Scientist: How does the starting nanobody sit on this DUF4878 domain-containing protein from Bacteroidales? Both chains are numbered sequentially, without antibody numbering.

Target: MTRPTILTWLLSVCMSISVTTSCGTDTQANKEQSKPLPPLITKEQIKEIYSLYIQKDYAAYADEMLSCDDKPESYKRQIAILLEQHATEHAEEEGNVTGFEVNTIKPQANGQAAEVYLNITYANGNTEEIQLLFIHDGLRWRLR

Starting design: EVQLVESGGGLVQAGGSLRLSCVASGITLENFIRAWYRQPPGNERDWVATILGSATVYADSVKGRFTVSRDNAKNTLYLQMNSLEPEDTATYYCWDEASDIWGQGTLVTVSS

Here is the predicted structure of the unmutated complex.
Amino acid sequence: MTRPTILTWLLSVCMSISVTTSCGTDTQANKEQSKPLPPLITKEQIKEIYSLYIQKDYAAYADEMLSCDDKPESYKRQIAILLEQHATEHAEEEGNVTGFEVNTIKPQANGQAAEVYLNITYANGNTEEIQLLFIHDGLRWRLR
Amino acid sequence: EVQLVESGGGLVQAGGSLRLSCVASGITLENFIRAWYRQPPGNERDWVATILGSATVYADSVKGRFTVSRDNAKNTLYLQMNSLEPEDTATYYCWDEASDIWGQGTLVTVSS
């Protein structure tokens, strides 16, 4: 029984503030408000996204992947093909997925990412723990 | 921590072949998407090929000439490049999708 190596990743805190005023009126500086952190990704949101993969809607699943942003439609079609080939090969070995549960959600310190661990149950009765990484893009949680 | 190191680049005549390697550390799983990209001089980085497990997909410009493969025991991704053309001149990068980590690149120069 082979388990995936858990990818442990700390996002670097990346705050670059350029304070270069070249053509501005000195306004009374308001104190800088810290932006609220996004709400943590929920089990419902995780299940909604991963169910696309289970339902074999690989095009919709690829639309949830951050790495597909700003890519041509032809690239996204290739990723959907890749996902389908991979899922098909796995199903030939283990059978189709019959269920999954969200085990653990590990938020990153910056609040912009979360490591998510799923238990996958296959038709042959085997189980597997997989890791997903979610990134908040400023509007919503995206699959990485 | 994840690190990717490309190697195998060099100068090759048109029509020739070259094999690039990408050795990964910190990741031992075949279940992650990995890809080759290339950046021609003065141009943007272009997608070349992607692998997930044994499934592979290729950019149209390299289909039939390039083959990606994996050696899981060595945690190494390969790019076999055949029938090289001067337009294949670029720095080639290995990329791991899950970690968004890039290697430092290996330069391939294809001369006429």
């Amino acid at each position: 029984m082979t388990r995936p190596t858990i990818l442990t990743w700390l996002l670097s805190v990346c705050m670059s503030i350029s304070v270069t005023t070249s053509c501005g009126t000195d306004t009374q500086a308001n104190k800088e408000q810290s932006k609220p952190l996004p709400p943590l990704i929920t089990k419902e949101q995780i299940k909604e996204i991963y169910s696309l993969y289970i339902q074999k809607d690989y095009a919709a699943y690829a639309d949830e992947m951050l790495s597909c942003d700003d890519k041509p439609e032809s690239y996204k079609r290739q990723i959907a093909i890749l996902l389908e080939q991979h899922a098909t090969e796995h199903a030939e070995e283990e059978g189709n997925v019959t269920g999954f549960e969200v085990n653990t959600i590990k938020p990153q310190a910056n609040g912009q990412a979360a490591e998510v661990y799923l238990n996958i149950t296959y038709a042959n009765g085997n189980t597997e723990e997989i890791q997903l990484l979610f990134i908040h893009d400023g509007l919503r949680w995206r699959l990485r | 921590e994840v690190q990717l190191v490309e190697s195998g680049g060099g100068l090759v005549q048109a029509g020739g072949s070259l094999r690039l390697s990408c050795v990964a550390s910190g990741i031992t799983l075949e279940n992650f998407i990995r890809a080759w990209y290339r950046q021609p001089p003065g141009n943007e980085r272009d997608w070349v090929a992607t692998i997930l497990g044994s499934a592979t997909v290729y950019a149209d410009s390299v289909k039939g000439r390039f083959t990606v493969s994996r050696d899981n025991a060595k945690n190494t991704l390969y790019l076999q490049m055949n029938s090289l053309e001067p337009e294949d001149t670029a720095t080639y990068y290995c990329w791991d999708e899950a970690s968004d980590i890039w290697g430092q690149g290996t330069l391939v120069t294809v001369s006429s």

Colleague: These structures and outcomes all come from prediction, not lab measurement. The binder's Ile33, Thr50, Leu52 and Val57 gather around Leu82 on a target helix, with framework Trp47 against target Tyr75 and Gln78. In CDR3, Trp95 and Glu97 meet target Ser67, and Asp100 forms a salt bridge with target Arg144.

Scientist: How would you describe the impact of L29V/L52A on binding?

Colleague: Strongly negative, most likely, with no reliable pose. Binder Leu29 has no steady contact, whereas Leu52 in CDR2 lies against target Leu82 and His86, so I suspect alanine's shorter reach.

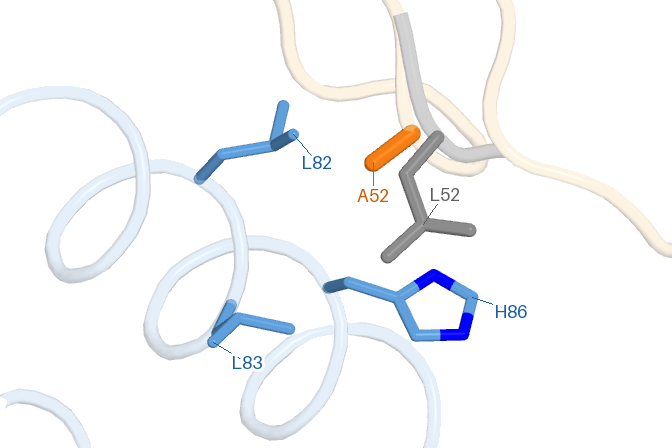
L52A on the earlier pose near target Leu82 and His86, with old side chains gray, new ones orange and target residues blue. Throughout, dashed lines are the polar contacts of just the one model drawn; some don't hold up in repeat predictions, and the text doesn't count them.

Scientist: What is the expected binding outcome of F32L/I33M/E97Q?

Colleague: Probably improved binding, making this the best design so far. The pose shifts, and flexible Met33 in CDR1 reaches target Met65 as well as Leu82. Gln97 trades a hydrogen bond with target Ser67 for one with Arg144's backbone. Position 32 has no steady contact either way. No single mutation can claim the credit.

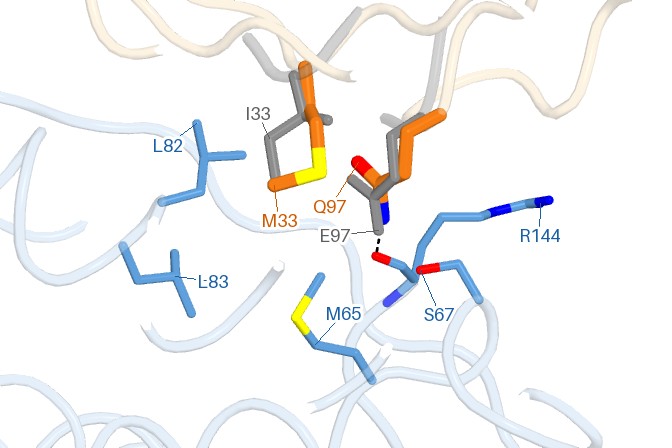
I33M and E97Q with target Met65, Ser67, Leu82 and Arg144.

Scientist: Is T50S/I51Y/T56R likely to be harmful to binding?

Colleague: Yes, likely harmful. Arg56's backbone hydrogen-bonds to target Gln85, but Tyr51, like isoleucine, only grazes Leu82. Ser50 lacks threonine's methyl and loosens its contact with Leu82, which may contribute.

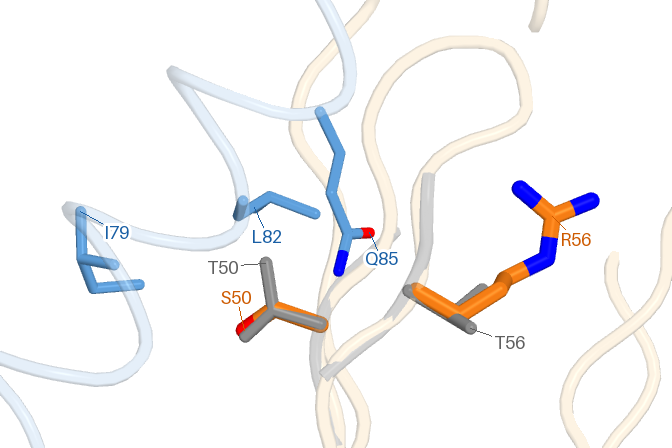
T50S and T56R with target Ile79, Leu82 and Gln85.

Scientist: Is E30G/A55P something I'd regret ordering?

Colleague: Probably; predicted binding gets much worse, in a different pose. Gly30 brushes target Gln131 and Leu133, where glutamate had no steady contact. Position 55 swaps packing against target Gln85 and His86 for His90 and a backbone hydrogen bond to His86. Glycine loosens a backbone and proline restricts it, so either could disturb a loop.

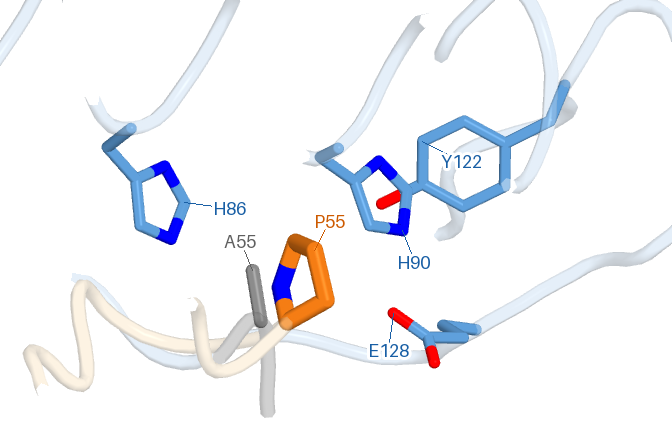
A55P with target His86 and His90.

Scientist: Is L52Q/A55V/D100G a stronger binder than the best design so far?

Colleague: No, it's predicted to be much weaker, without a dependable pose. Binder Asp100 only skims target Arg144 beforehand, while Leu52 and Ala55 rest on the helix. Polar glutamine may suit Leu82 poorly, though the mutations can't be separated.

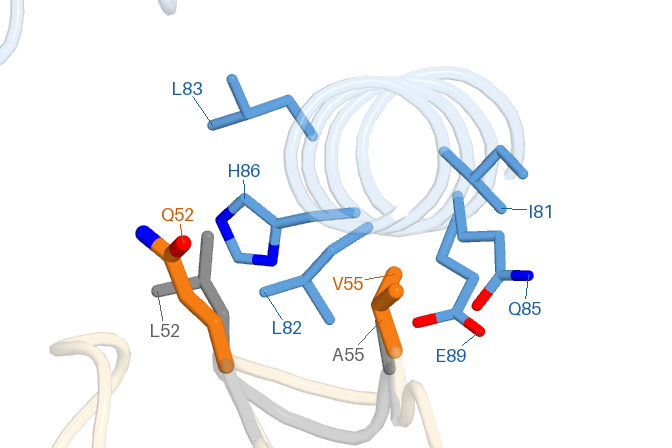
L52Q and A55V on the earlier pose near target Leu82, Gln85 and His86.

Scientist: What impact would I51T/L52Y/A55V have?

Colleague: Negative, most likely. Tyr52 adds target Leu83, Val55 trades His86 for Leu82 and Glu89, and position 51 stays marginal. Binder Thr50 and Gln97 gain packing too. The pose shifts, perhaps to fit the ring, but the contacts don't explain the decline.

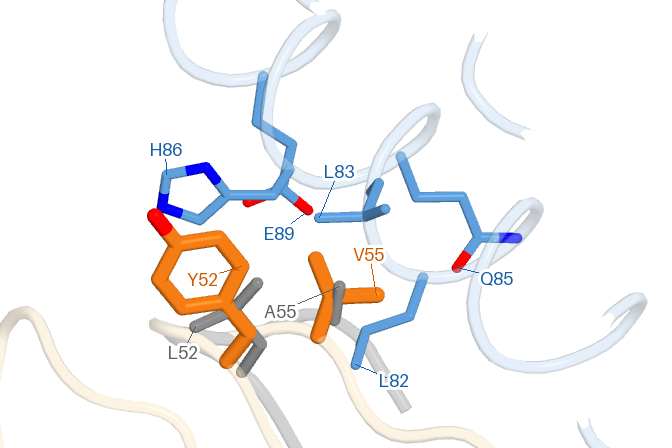
L52Y and A55V with target Leu82, Leu83, His86 and Glu89.

Scientist: What outcome is expected for L32F/S99R?

Colleague: Probably improved binding, so we keep both. The restored Phe32 lies against Gln131 and Leu133 on a target strand, where leucine had no steady contact. Position 99 moves from grazing Arg144 to grazing that strand. In the shifted pose, binder Met33 gains target Ile79 and Leu83, and Gln97 gains Ser67. Broader hydrophobic burial may be what helps.

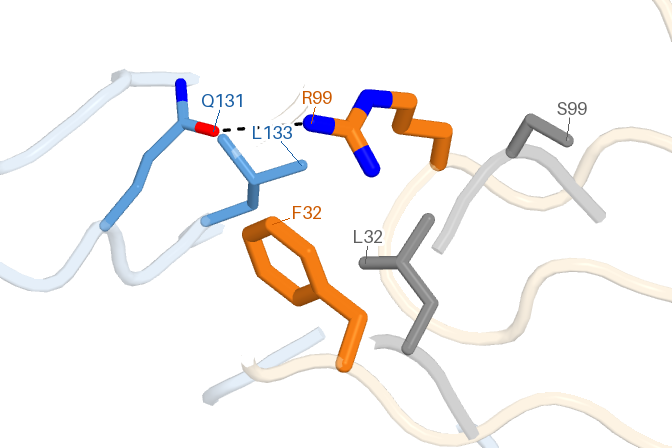
L32F and S99R with target Gln131 and Leu133.

Scientist: Is T28I likely to hurt binding?

Colleague: No, likely beneficial, and it carries forward. Neither residue at this CDR1 position steadily touches the target. Binder Phe32 gains target Leu132, while Ser54 loses its hydrogen bond to Glu89, and Gln97 and Ala98 lose packing against Ser67 and Leu133. The effect may be indirect, through loop shape.

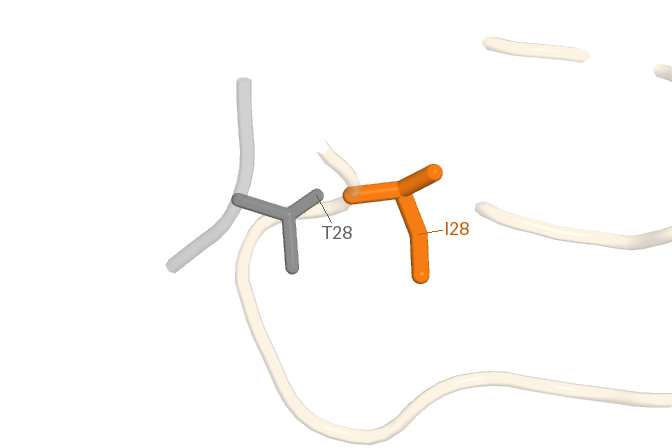
T28I, with no target residue close enough to draw.

Scientist: Would I regret ordering G53P/R99L?

Colleague: Probably; modelled binding falls sharply, and no convincing pose emerges. Binder Gly53 sits beside target His86, and proline could distort CDR2 there. Arg99 by now has a backbone hydrogen bond to target Arg144, which leucine could in principle keep, so I lean toward blaming proline.

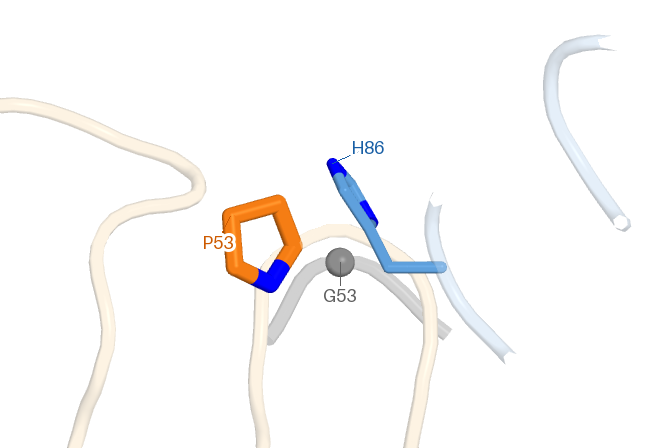
G53P on the earlier pose near target His86.

Scientist: Is F32V stronger than the best design so far?

Colleague: No, it's predicted to be weaker. Phenylalanine spans target Gln131, Leu132 and Leu133, while valine only brushes Gln131. Binder Met33 and Trp95 also lose Ile79 and Ser67, despite gains at Leu29 and Asp100. This lone mutation suggests the strand favors a large hydrophobic side chain in this pose.

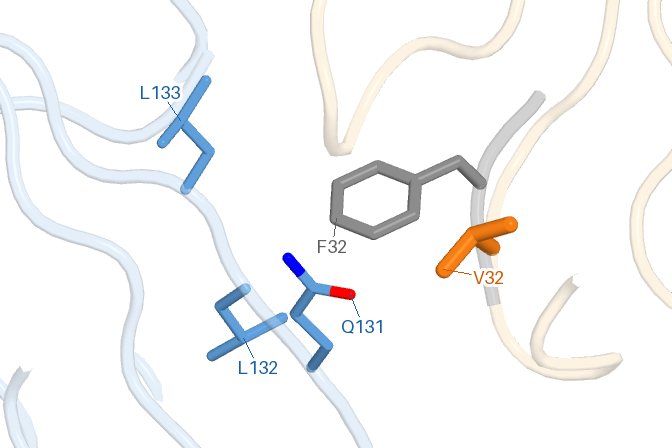
F32V with target Gln131, Leu132 and Leu133.

Scientist: How would you describe the impact of M33L?

Colleague: Negligible, most likely, so methionine stays. Leucine keeps target Met65 but gives up Ile79, Leu82 and Leu83. The contacts don't explain why that costs so little.

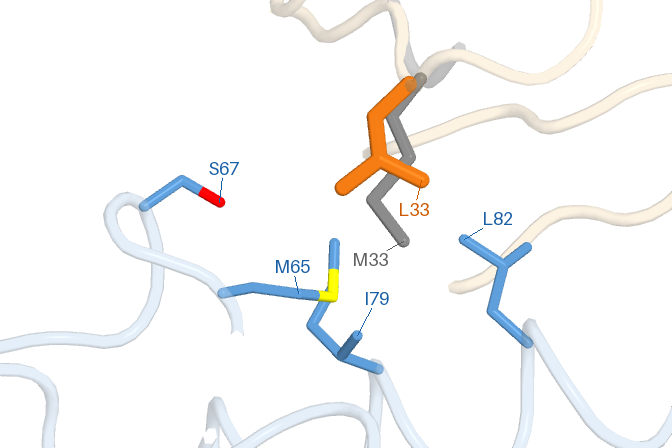
M33L with target Met65, Ile79 and Leu82.

Scientist: What is the expected outcome of L52T/S54G?

Colleague: Probably much diminished binding. Thr52 still meets target Leu82 and His86, and position 54 still skims Glu89, but the pose shifts and binder Met33 loses Leu83. Smaller, more polar threonine may fill the space less well, or glycine may slacken the loop.

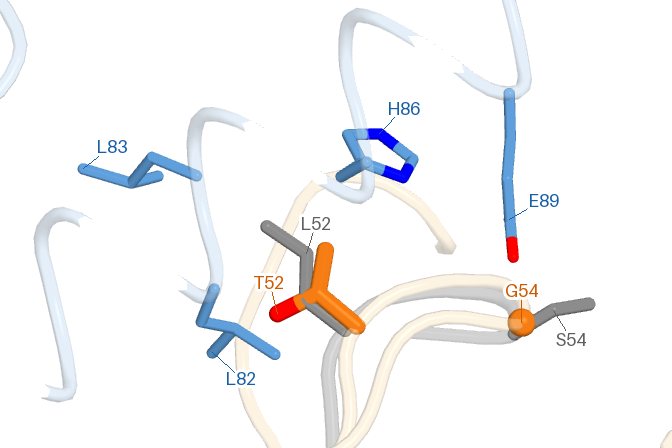
L52T and S54G with target Leu82, His86 and Glu89.

Scientist: Is N31Q/L52A likely to be harmful?

Colleague: Yes, likely very harmful. Ala52 keeps target Leu82 but loses His86. Gln31 drops asparagine's faint contacts with His86 and the strand, and binder Phe32 loses Leu133. Again, replacing Leu52 accompanies a decline, though never as the only mutation.

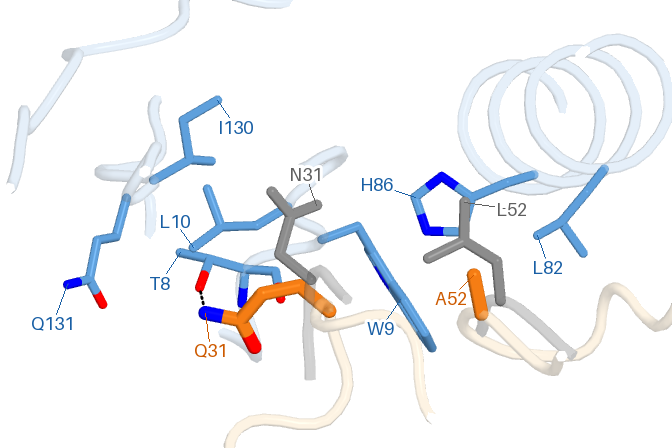
N31Q and L52A with target Leu82, His86, Ile130 and Gln131.

Scientist: Is V57H/Q97W an order I'd regret?

Colleague: Probably; predicted binding is far worse, and the pose is uncertain. Binder Val57 nestles among target Gln78, Ile81 and Leu82, while Gln97 both hydrogen-bonds to Arg144's backbone and packs against that residue. Either site may be too tight for a ring.

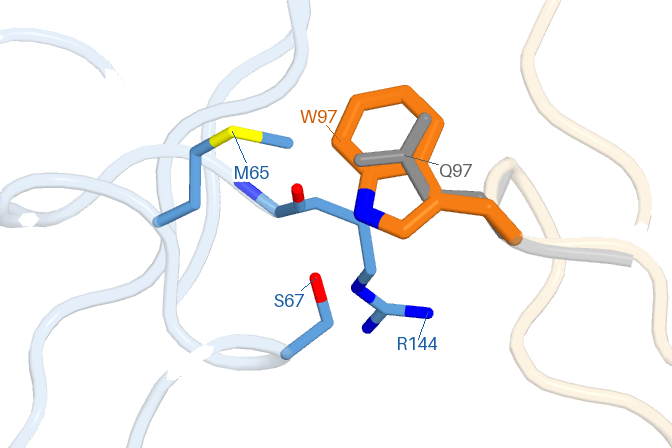
Q97W on the earlier pose near target Met65, Ser67 and Arg144.

Scientist: Does L29I/A55V bind more strongly than the best design so far?

Colleague: No, it's predicted to be equivalent, so neither is kept. Position 29 still only grazes target Gln131. Val55 adds Leu82 and Glu89 to alanine's Gln85 and His86. Binder Thr50 gains Ile79 and Ser54 regains its hydrogen bond to Glu89, but Val57 loses Ile81.

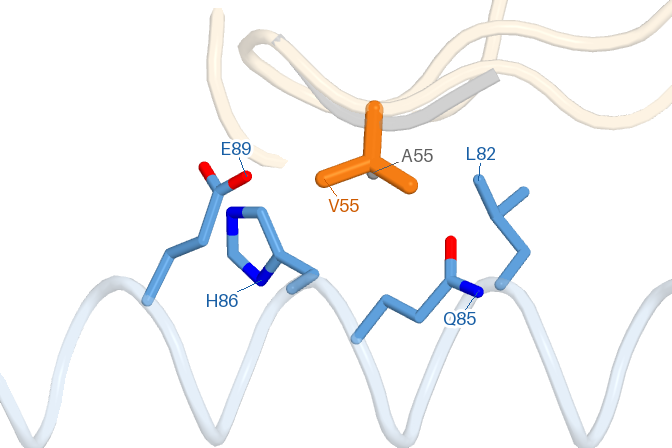
A55V with target Leu82, Gln85, His86 and Glu89.

Scientist: What impact would D100K have on binding?

Colleague: Negative, most likely. Lysine packs against target Arg144, which aspartate only skims, but that brings like charges together. Repulsion is a plausible cause, and binder Trp95 also loses target Ser67.

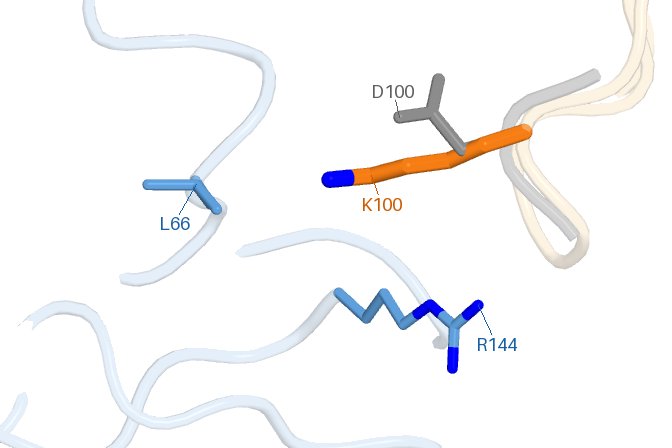
D100K with target Leu66 and Arg144.

Scientist: What outcome is expected for T50N?

Colleague: Probably unchanged binding, so threonine stays. Asparagine exchanges packing against target Leu82 for light touches on Tyr75, Ile79 and Leu82. That suggests losing this packing isn't enough to explain the earlier design with serine.

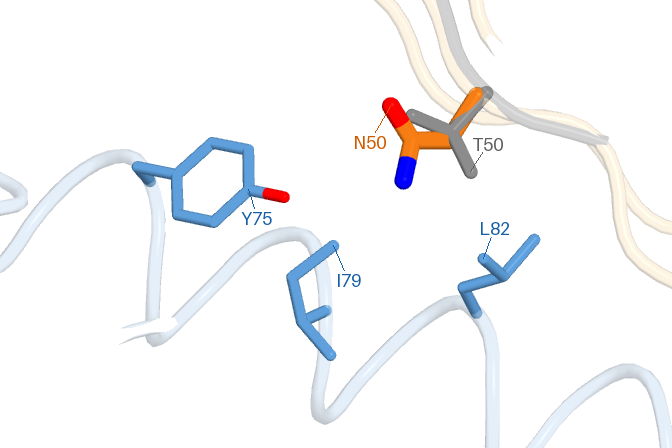
T50N with target Tyr75, Ile79 and Leu82.

Scientist: Is A55V alone likely to be harmful?

Colleague: No, likely neutral, and alanine stays. Valine again adds target Leu82 and Glu89, with the same gains at binder Thr50 and Ser54. The extra contacts bring no predicted benefit, and valine alone seems not to explain the earlier declines.

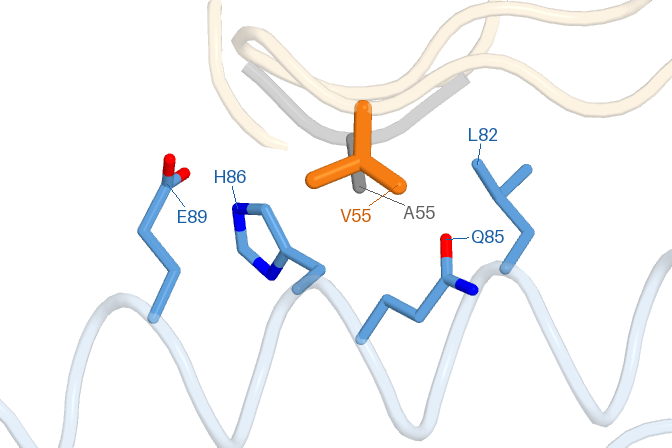
A55V with target Leu82, Gln85, His86 and Glu89.

Scientist: Which design is best overall?

Colleague: The one carrying T28I/I33M/E97Q/S99R. Its modelled interface is confident, and it's predicted to bind far better than the start.

Final design: EVQLVESGGGLVQAGGSLRLSCVASGIILENFMRAWYRQPPGNERDWVATILGSATVYADSVKGRFTVSRDNAKNTLYLQMNSLEPEDTATYYCWDQARDIWGQGTLVTVSS

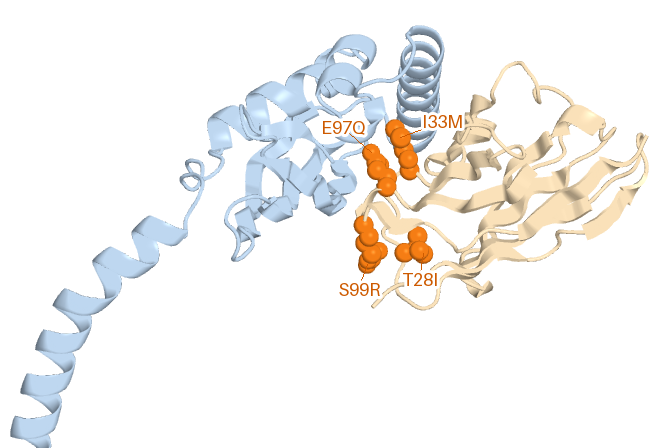
The final complex, target pale blue and binder pale orange, with side chains that differ from the start as orange spheres.

Scientist: So what does this target want from a binder?

Colleague: The predictions favor hydrophobic cover around target Leu82, from binder Leu52, Val57 and methionine or leucine at 33, flanked by Trp47. They favor Phe32 on the strand from Gln131 to Leu133, and Ile28 away from the contact surface. In CDR3, the best design has Trp95 against target Ser67, with Gln97 and Arg99's backbone hydrogen-bonding to Arg144. Position 50 tolerates threonine or asparagine, and 55 alanine or valine.

They argue against valine at 32 and lysine at 100, near target Arg144. Less certainly, since these mutations came in combinations, they disfavor replacing Leu52, putting proline into CDR2 and adding rings at 57 or 97.